An antibody Fv against a HEPN domain-containing protein from Persephonella sp.

The surface covered by the binder comprised several helices and an adjoining loop of a HEPN domain-containing protein from Persephonella sp. All structures and binding outcomes described here were computed, not measured.

Target sequence: MLPEHYIQLADELLTRKLNTNQITVFKTAIERYYYGSFLMCKDILMNAIYPYREKDLLNKNIHSIVKKVFLNSNIPIVASMLEELKILKNEVEYNPAFIPTKYEVDLAKSYAYEIVSILEELQEEEYKNLRDTYLSLKGIKED

Starting Fv: VH: QVQLVQSGAEVKKPGASVKVSCKASGYTFLEHFIVWVRQAPGQGLEWMGDLEVLDGETFYSENFKGRVTMTRDTSTSTVYMELSSLRSEDTAVYYCARWDDDKDALVHWGQGTLVTVSS VL: DIQMTQSPSSLSASVGDRVTITCQASQDIDDELSWYQQKPGKAPKLLIYYEDTLADGVPSRFSGSGSGQDYTLTISSLQPEDFATYYCLQDYDYPSTFGQGTKLEIK

Predicted starting complex, target first:
């Protein structure tokens, strides 16, 4: 599923009348906002580091890699917002006492849309910076 | 509260196939990788492959590539590992385990499924 | 592939002893290492992730240290329930690889 489809699904869940309780709908929407945002960050990074996105550079630690690269890049605000989304998602998923309200859902939506807005406007300079950051973190020399 | 419950022990003949199931509960199934690890009697842990549950992408050990298939059924929160063309050296306990992307570690393990391959 | 070499392969120790188990990676793995404990007939259990962070519910007598290629699991005062086999796992690069294991036995 394309990253934007996760965000679209979250929006649709919030506007549809479903036969499931509202708390479950809010939790699912927050999770979808996070996953869509993360996958978009992942896709941007993978394009920036081509051809170094071979399967030996793809690993199940990809969540950690995406966070580290954006945090050390010239757009660290993306990493900060992605982390705030992850905190909300983790509360929904792992804290049985946490009951999300429309406020938390709207906050997750706001972070997701701001991340998308920044990523859709990236220029060659930001792509090069993401690439250089990744290569530096991995100790890879181009050439 | 997180549980990975695997299917029961199997006895197979050489050349057969086995399909082990792993049913997940207590967490968001789509969020995490499921990793398959086997352990032959008296031996160490051997990585077999990863399944990214979110999109169904798989990464197989070269030692098993061509013989292993990992799949998921999101409607039942279940993953499957199928190993074909069984040999006696495939006798092992097969584990599924949940990878946690915050910890980069195998945080919960299934109870294991003994597969015995004998003539 | 990154090879993980554990030392020692086996170790005999007494209750109360300080025990050190090492993993050496064939290249720098940037602290992407976890430690597991396995008792006979049981599934492995996570002890430590990111080389030095204790998993939930793991006693503080367990600690991890190291960087680059050399990583250490320490049990500061061995208890009867700590006799098990210990494995390290790297997930820095595909494919993930386990060390061969260290069997810790009661003396």
């Amino acid at each position: 599923m394309l990253p934007e489809h996760y965000i679209q699904l979250a929006d649709e869940l919030l506007t549809r009348k479903l036969n499931t309780n509202q708390i479950t709908v809010f939790k699912t929407a927050i999770e979808r906002y996070y996953y869509g945002s993360f996958l978009m960050c992942k896709d941007i990074l993978m394009n920036a580091i081509y051809p170094y996105r071979e399967k030996d550079l793809l690993n199940k630690n990809i969540h950690s890699i995406v966070k580290k690269v954006f945090l050390n890049s010239n757009i660290p605000i993306v990493a900060s917002m992605l982390e705030e989304l992850k905190i909300l998602k983790n509360e929904v998923e792992y804290n049985p006492a946490f009951i999300p309200t429309k406020y938390e859902v709207d906050l997750a939506k706001s972070y997701a849309y701001e991340i998308v807005s920044i990523l859709e406007e990236l220029q060659e300079e930001e792509y090069k910076n993401l690439r250089d950051t990744y290569l530096s973190l991995k100790g890879i020399k181009e050439d | 509260q997180v549980q990975l419950v695997q299917s029961g022990a199997e006895v197979k003949k050489p050349g057969a196939s086995v399909k082990v199931s792993c049913k997940a509960s207590g967490y968001t199934f789509l969020e995490h990788f499921i990793v398959w690890v086997r352990q032959a009697p008296g031996q160490g842990l051997e990585w077999m492959g990863d399944l990214e549950v979110l999109d169904g992408e798989t990464f197989y050990s070269e030692n098993f590539k061509g013989r292993v298939t990992m799949t998921r059924d999101t409607s039942t929160s279940t993953v499957y590992m199928e190993l074909s063309s069984l040999r006696s050296e495939d006798t092992a306990v097969y584990y599924c385990a949940r990878w946690d992307d915050d910890k980069d570690a195998l945080v919960h393990w299934g109870q294991g499924t003994l597969v015995t391959v004998s003539s | 592939d990154i090879q993980m070499t554990q030392s020692p392969s086996s170790l005999s120790a007494s209750v109360g002893d300080r025990v050190t188990i090492t993993c050496q990676a064939s290249q720098d793995i940037d602290d992407e290492l976890s430690w597991y404990q396995q008792k006979p007939g049981k599934a492995p259990k996570l002890l430590i992730y990111y080389e030095d962070t204790l998993a939930d519910g793991v006693p503080s007598r367990f600690s991890g240290s190291g960087s680059g290629q050399d990583y250490t699991l320490t049990i500061s005062s061995l208890q009867p329930e700590d006799f098990a086999t210990y494995y390290c796992l790297q997930d820095y690069d595909y494919p993930s690889t386990f060390g061969q294991g260290t069997k810790l036995e009661i003396k």

Binder residues are marked HC (heavy chain) or LC (light chain), and unmarked residues belong to the target. Numbering is sequential along each chain. The starting design served as the first running best.

The first candidate was LC D30S+D91T+D93L. The original aspartates formed salt bridges with Lys68, Lys60 and Lys138, respectively. The model indicated that these swaps greatly weakened the interface. No reliable pose emerged, plausibly because three charge pairs disappeared together.

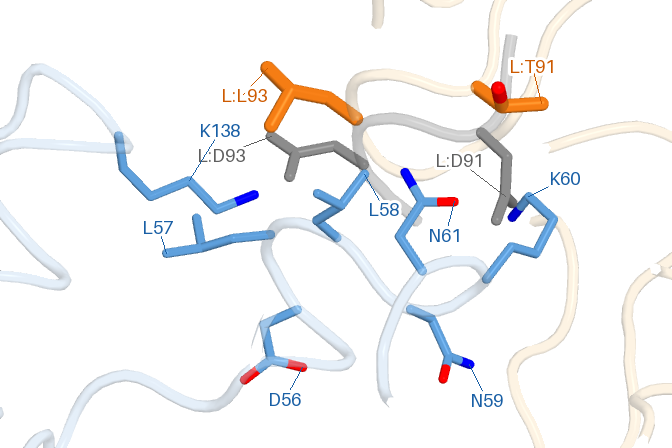
LC D93L and D91T near Lys60, Asn61 and Lys138, with old side chains gray, new ones orange and target residues blue. In every panel, a dashed line is a polar contact in that particular model; some don't hold up in repeat predictions, and the text doesn't count them.

In HC D100N + LC D91T+Y92A, HC Asp100 had only grazed Tyr94, LC Asp91 had engaged Lys60 and Asn61, and LC Tyr92 had rested against Lys138. Once these swaps were in the sequence, predicted affinity was much lower. The Fv could not be placed confidently, and no single swap could be blamed.

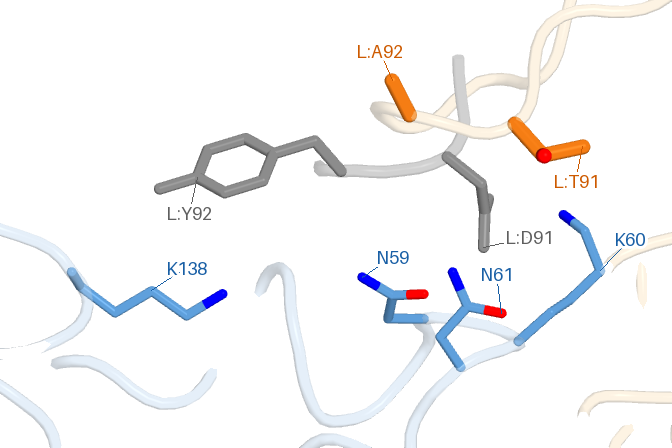
LC D91T and Y92A near Lys60, Asn61 and Lys138.

LC D91V changed only the aspartate that paired with Lys60 and hydrogen-bonded through its backbone to Asn61. In this variant, predicted recognition was far poorer than in the running best. The pose was uncertain, suggesting that Lys60 needed the carboxylate, which valine cannot supply.

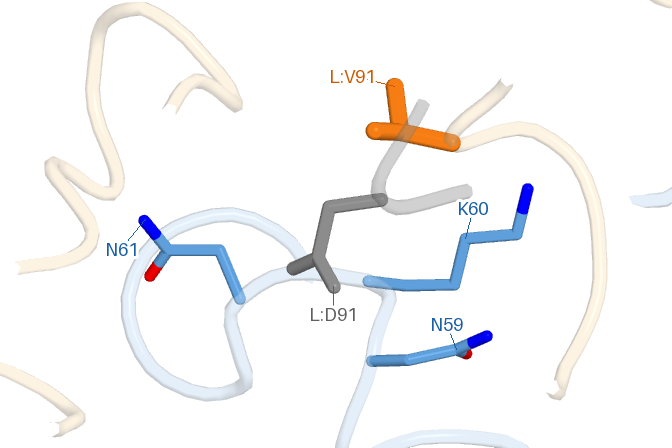
LC D91V beside Lys60 and Asn61.

HC T28R replaced a CDR-H1 threonine hydrogen-bonded to Glu31 and Glu93. Applied to the running best, it disfavored modelled binding, and no dependable pose was found. Despite its complementary charge, arginine may have been too long for a site suited to a short hydroxyl side chain.

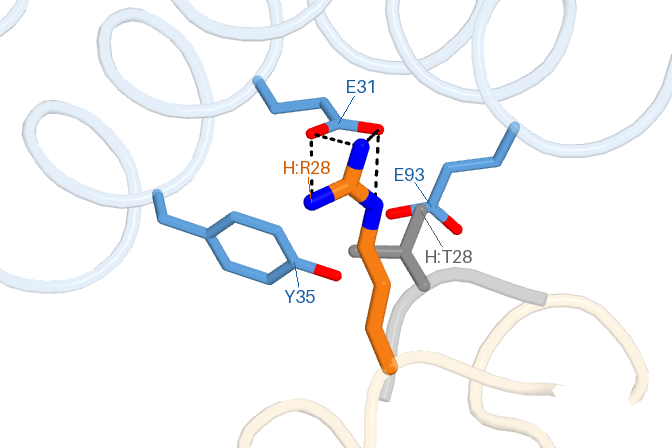
HC T28R near Glu31, Tyr35 and Glu93.

LC S96G removed a hydroxyl hydrogen-bonded to Lys60. The takeaway was that predicted binding deteriorated sharply. The complex was not confidently modelled; the lost bond, or glycine's added flexibility in CDR-L3, could account for this.

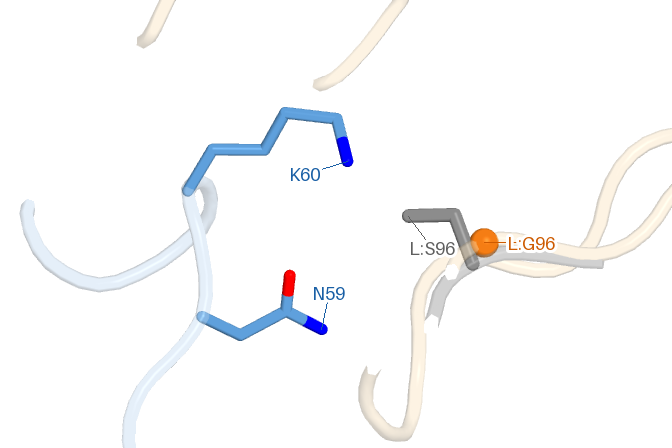
LC S96G near Asn59 and Lys60, with the variant laid onto the earlier design's pose.

HC D102W exchanged a CDR-H3 aspartate that paired with Lys86 and hydrogen-bonded to Asn90. According to the model, it severely weakened the interface. No trustworthy pose resulted, probably because a bulky, neutral ring suited this polar site badly.

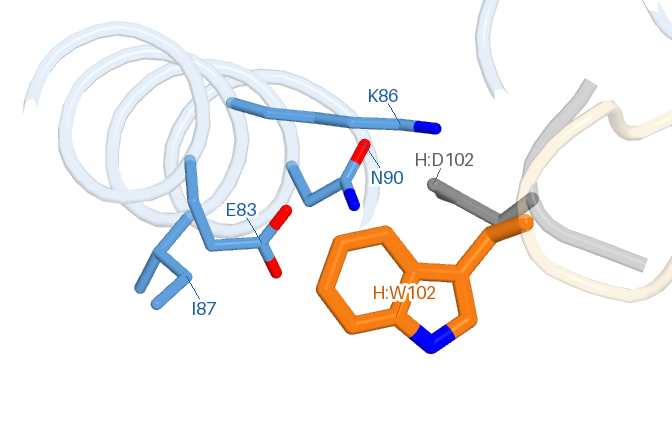
HC D102W near Lys86 and Asn90.

LC Y92W enlarged the aromatic residue lying against Lys138. With this swap in place, predicted affinity was much higher, and the candidate became the running best. The tryptophan contacted Ile65, Leu137 and Lys138, while its backbone hydrogen-bonded to Asn61 and Lys138. The broader ring likely covered more nonpolar surface, outweighing a lost hydrogen bond between HC Glu31 and Tyr35.

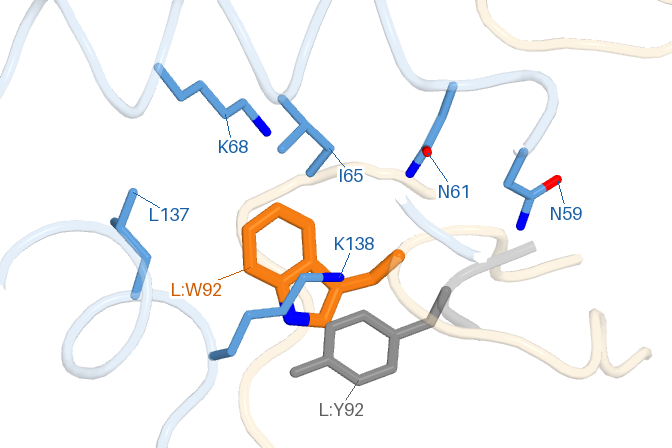
LC Y92W among Asn61, Ile65, Leu137 and Lys138.

HC W99F altered a tryptophan that lay against Lys60 and hydrogen-bonded to its backbone. Predicted recognition improved over the running best, and the swap was carried forward. Phenylalanine gave up that bond but touched both Lys60 and Asn61, while HC Phe33, Glu52 and Glu57 replaced HC Phe59 against Leu58. The smaller ring perhaps let the target loop settle more closely.

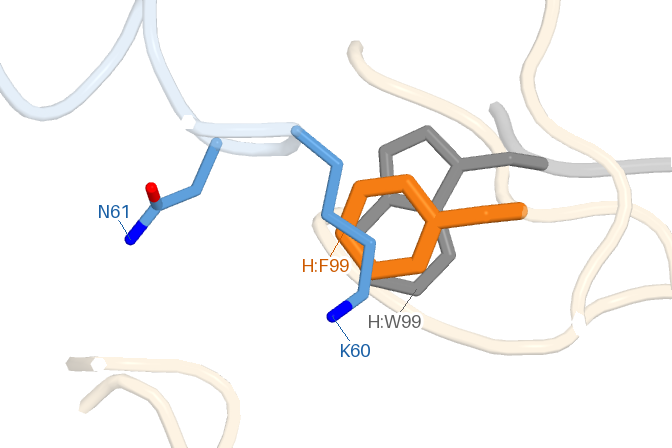
HC W99F beside Lys60 and Asn61.

HC F33W enlarged a ring that now touched Leu58 and Lys60. Applied to the running best, it was predicted to disfavor binding. Tryptophan kept only Lys60, and HC Glu52 and Glu57 also lost Leu58. The added bulk may have shifted the loop in this background.

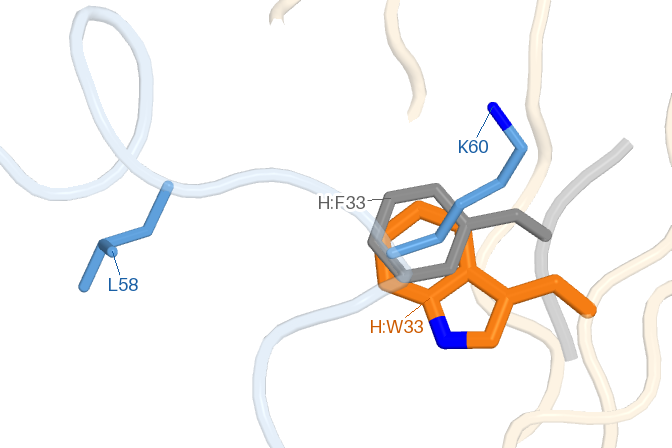
HC F33W beside Leu58 and Lys60.

LC D30I replaced an aspartate that held Lys68 by a salt bridge, a backbone hydrogen bond and close contact. Here, predicted binding deteriorated. Isoleucine preserved the latter two interactions, pointing to the missing charge as the likely cost.

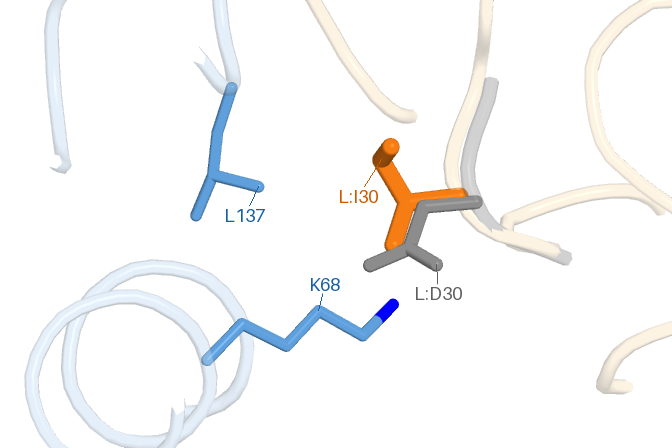
LC D30I near Lys68 and Leu137.

HC D50G+F99Y + LC D91I changed three neighbours of Lys60: two aspartates paired with it and the phenylalanine lying against it. The model showed a greatly weakened interface. The glycine made no stable contact, the tyrosine touched Lys60 and the isoleucine engaged Asn61. Losing both counter-charges was a plausible cause, although the swaps were not separated.

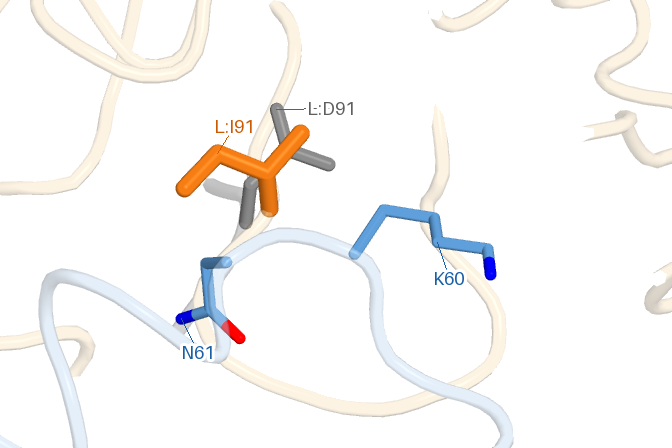
LC D91I beside Lys60 and Asn61.

HC F33W + LC Y94T+S96D altered the phenylalanine touching Leu58 and Lys60, a tyrosine engaging Lys55 and Leu58, and the serine bonded to Lys60. Once these were introduced, predicted affinity was lower. The tryptophan touched only Lys60, and the threonine hydrogen-bonded to Asn59. LC Asp96 paired with Lys60 while LC Asp91 lost that pairing, so one salt bridge seemingly just replaced another.

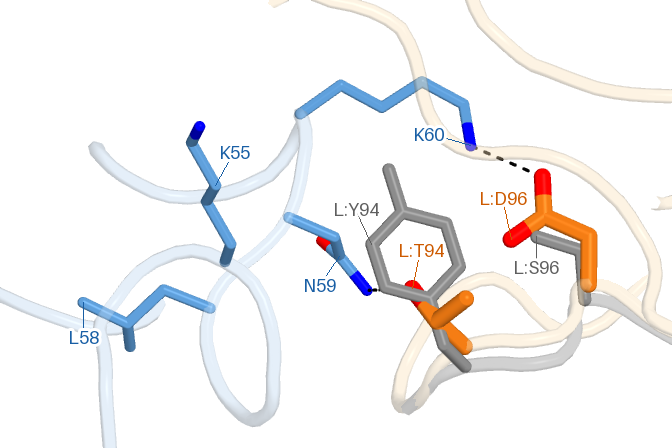
LC Y94T and S96D near Lys55, Leu58, Asn59 and Lys60.

HC F99E put an acid in place of the ring contacting Lys60 and Asn61. Predicted recognition was far poorer than in the running best, with no credible pose. This position probably needed an aromatic face against the lysine's hydrocarbon stem more than another negative charge.

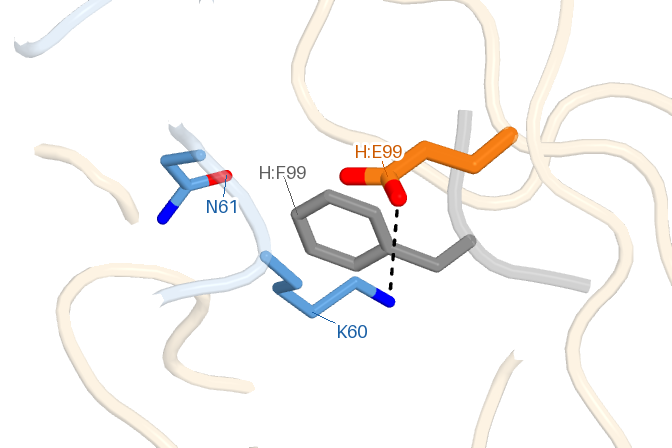
HC F99E beside Lys60 and Asn61.

LC D93Q neutralized an aspartate that now paired with Arg53, Lys55 and Lys138. Applied to the running best, it strongly disfavored modelled binding. Glutamine merely brushed Asn59 and Lys138, and several HC contacts with Leu58 vanished. Polarity without charge was apparently insufficient for this basic cluster.

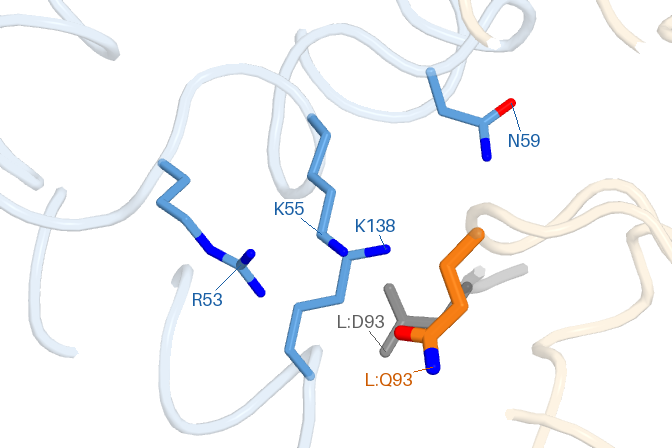
LC D93Q near Arg53, Lys55, Asn59 and Lys138.

HC F33W+D55S + LC A55L combined a change to the ring touching Leu58 and Lys60 with two at positions lacking steady target contact. In sum, predicted binding improved, and all three swaps entered the running best. The tryptophan touched Asn59 and Lys60, HC Val2 reached Tyr94, and HC Thr28 regained bonds to Glu31 and Glu93. The other two new residues stayed off the target. Since HC F33W alone had scored unfavorably, they may have helped indirectly, but the contacts did not show how.

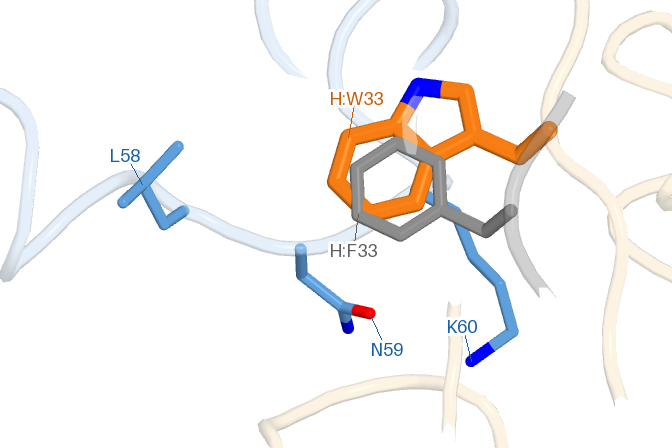
HC F33W beside Leu58, Asn59 and Lys60.

LC S96D, now by itself, replaced the serine hydrogen-bonded to Lys60. The model indicated a weaker interface. Aspartate formed a salt bridge with Lys60, but those HC Val2 and Thr28 contacts were lost. A third carboxylate around one lysine may have disturbed the pose.

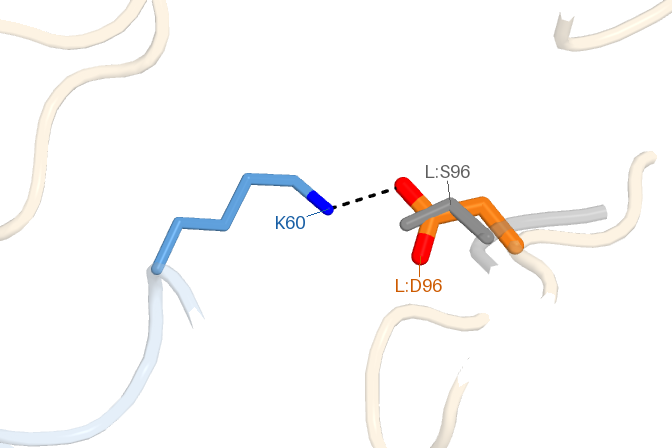
LC S96D beside Lys60.

HC E31K reversed the charge of a glutamate that paired with Arg32 and rested on Tyr35. With lysine there, predicted affinity was lower. It paired with Glu93 instead, and the same HC Val2 and Thr28 contacts disappeared. The new charge pair apparently did not repay these losses.

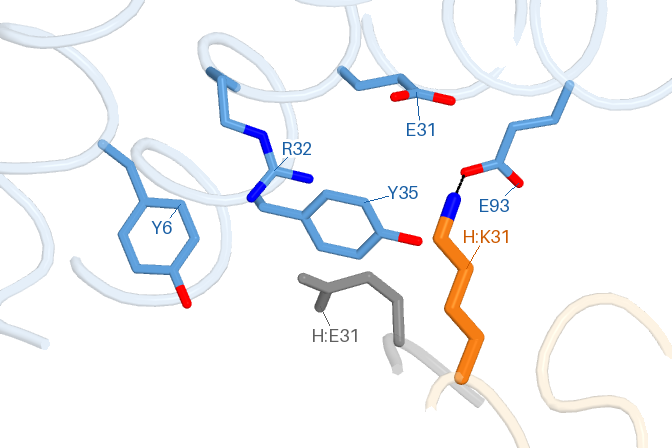
HC E31K near Arg32, Tyr35 and Glu93.

The best design overall carried HC F33W+D55S+W99F + LC A55L+Y92W. It had a confidently modelled interface and was predicted to bind far better than the start.

Final sequence: VH: QVQLVQSGAEVKKPGASVKVSCKASGYTFLEHWIVWVRQAPGQGLEWMGDLEVLSGETFYSENFKGRVTMTRDTSTSTVYMELSSLRSEDTAVYYCARFDDDKDALVHWGQGTLVTVSS VL: DIQMTQSPSSLSASVGDRVTITCQASQDIDDELSWYQQKPGKAPKLLIYYEDTLLDGVPSRFSGSGSGQDYTLTISSLQPEDFATYYCLQDWDYPSTFGQGTKLEIK

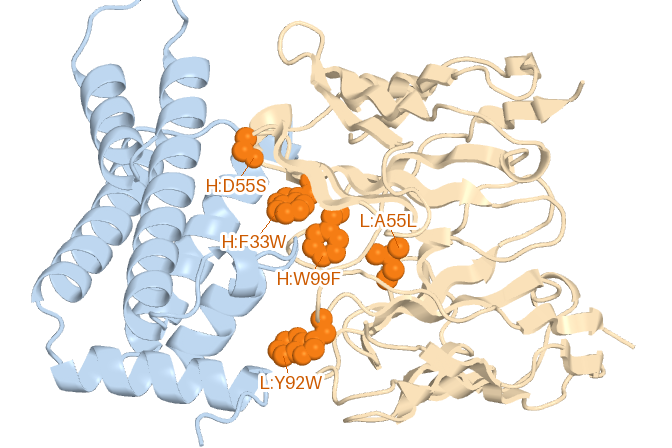
The final complex, with the target pale blue, the binder pale orange and side chains differing from the start as orange spheres.

For this target, the predictions favored acids placed against its lysines: HC Asp50 and LC Asp91 at Lys60, LC Asp30 and Glu32 at Lys68, HC Asp101 and Asp102 at Lys86, and LC Asp93 at Lys138. Single swaps supported this at LC 30, 91 and 93 and HC 102. The models also preferred tryptophan at LC 92, against Ile65 and Leu137, and phenylalanine at HC 99, against Lys60 and Asn61. Small hydroxyl side chains suited HC 28 and LC 96, and glutamate suited HC 31.

The predictions argued against neutralizing the paired acids, crowding further negative charge around Lys60, or introducing long basic residues at HC 28 or 31. Tryptophan at HC 33 was favored only together with HC Ser55 and LC Leu55.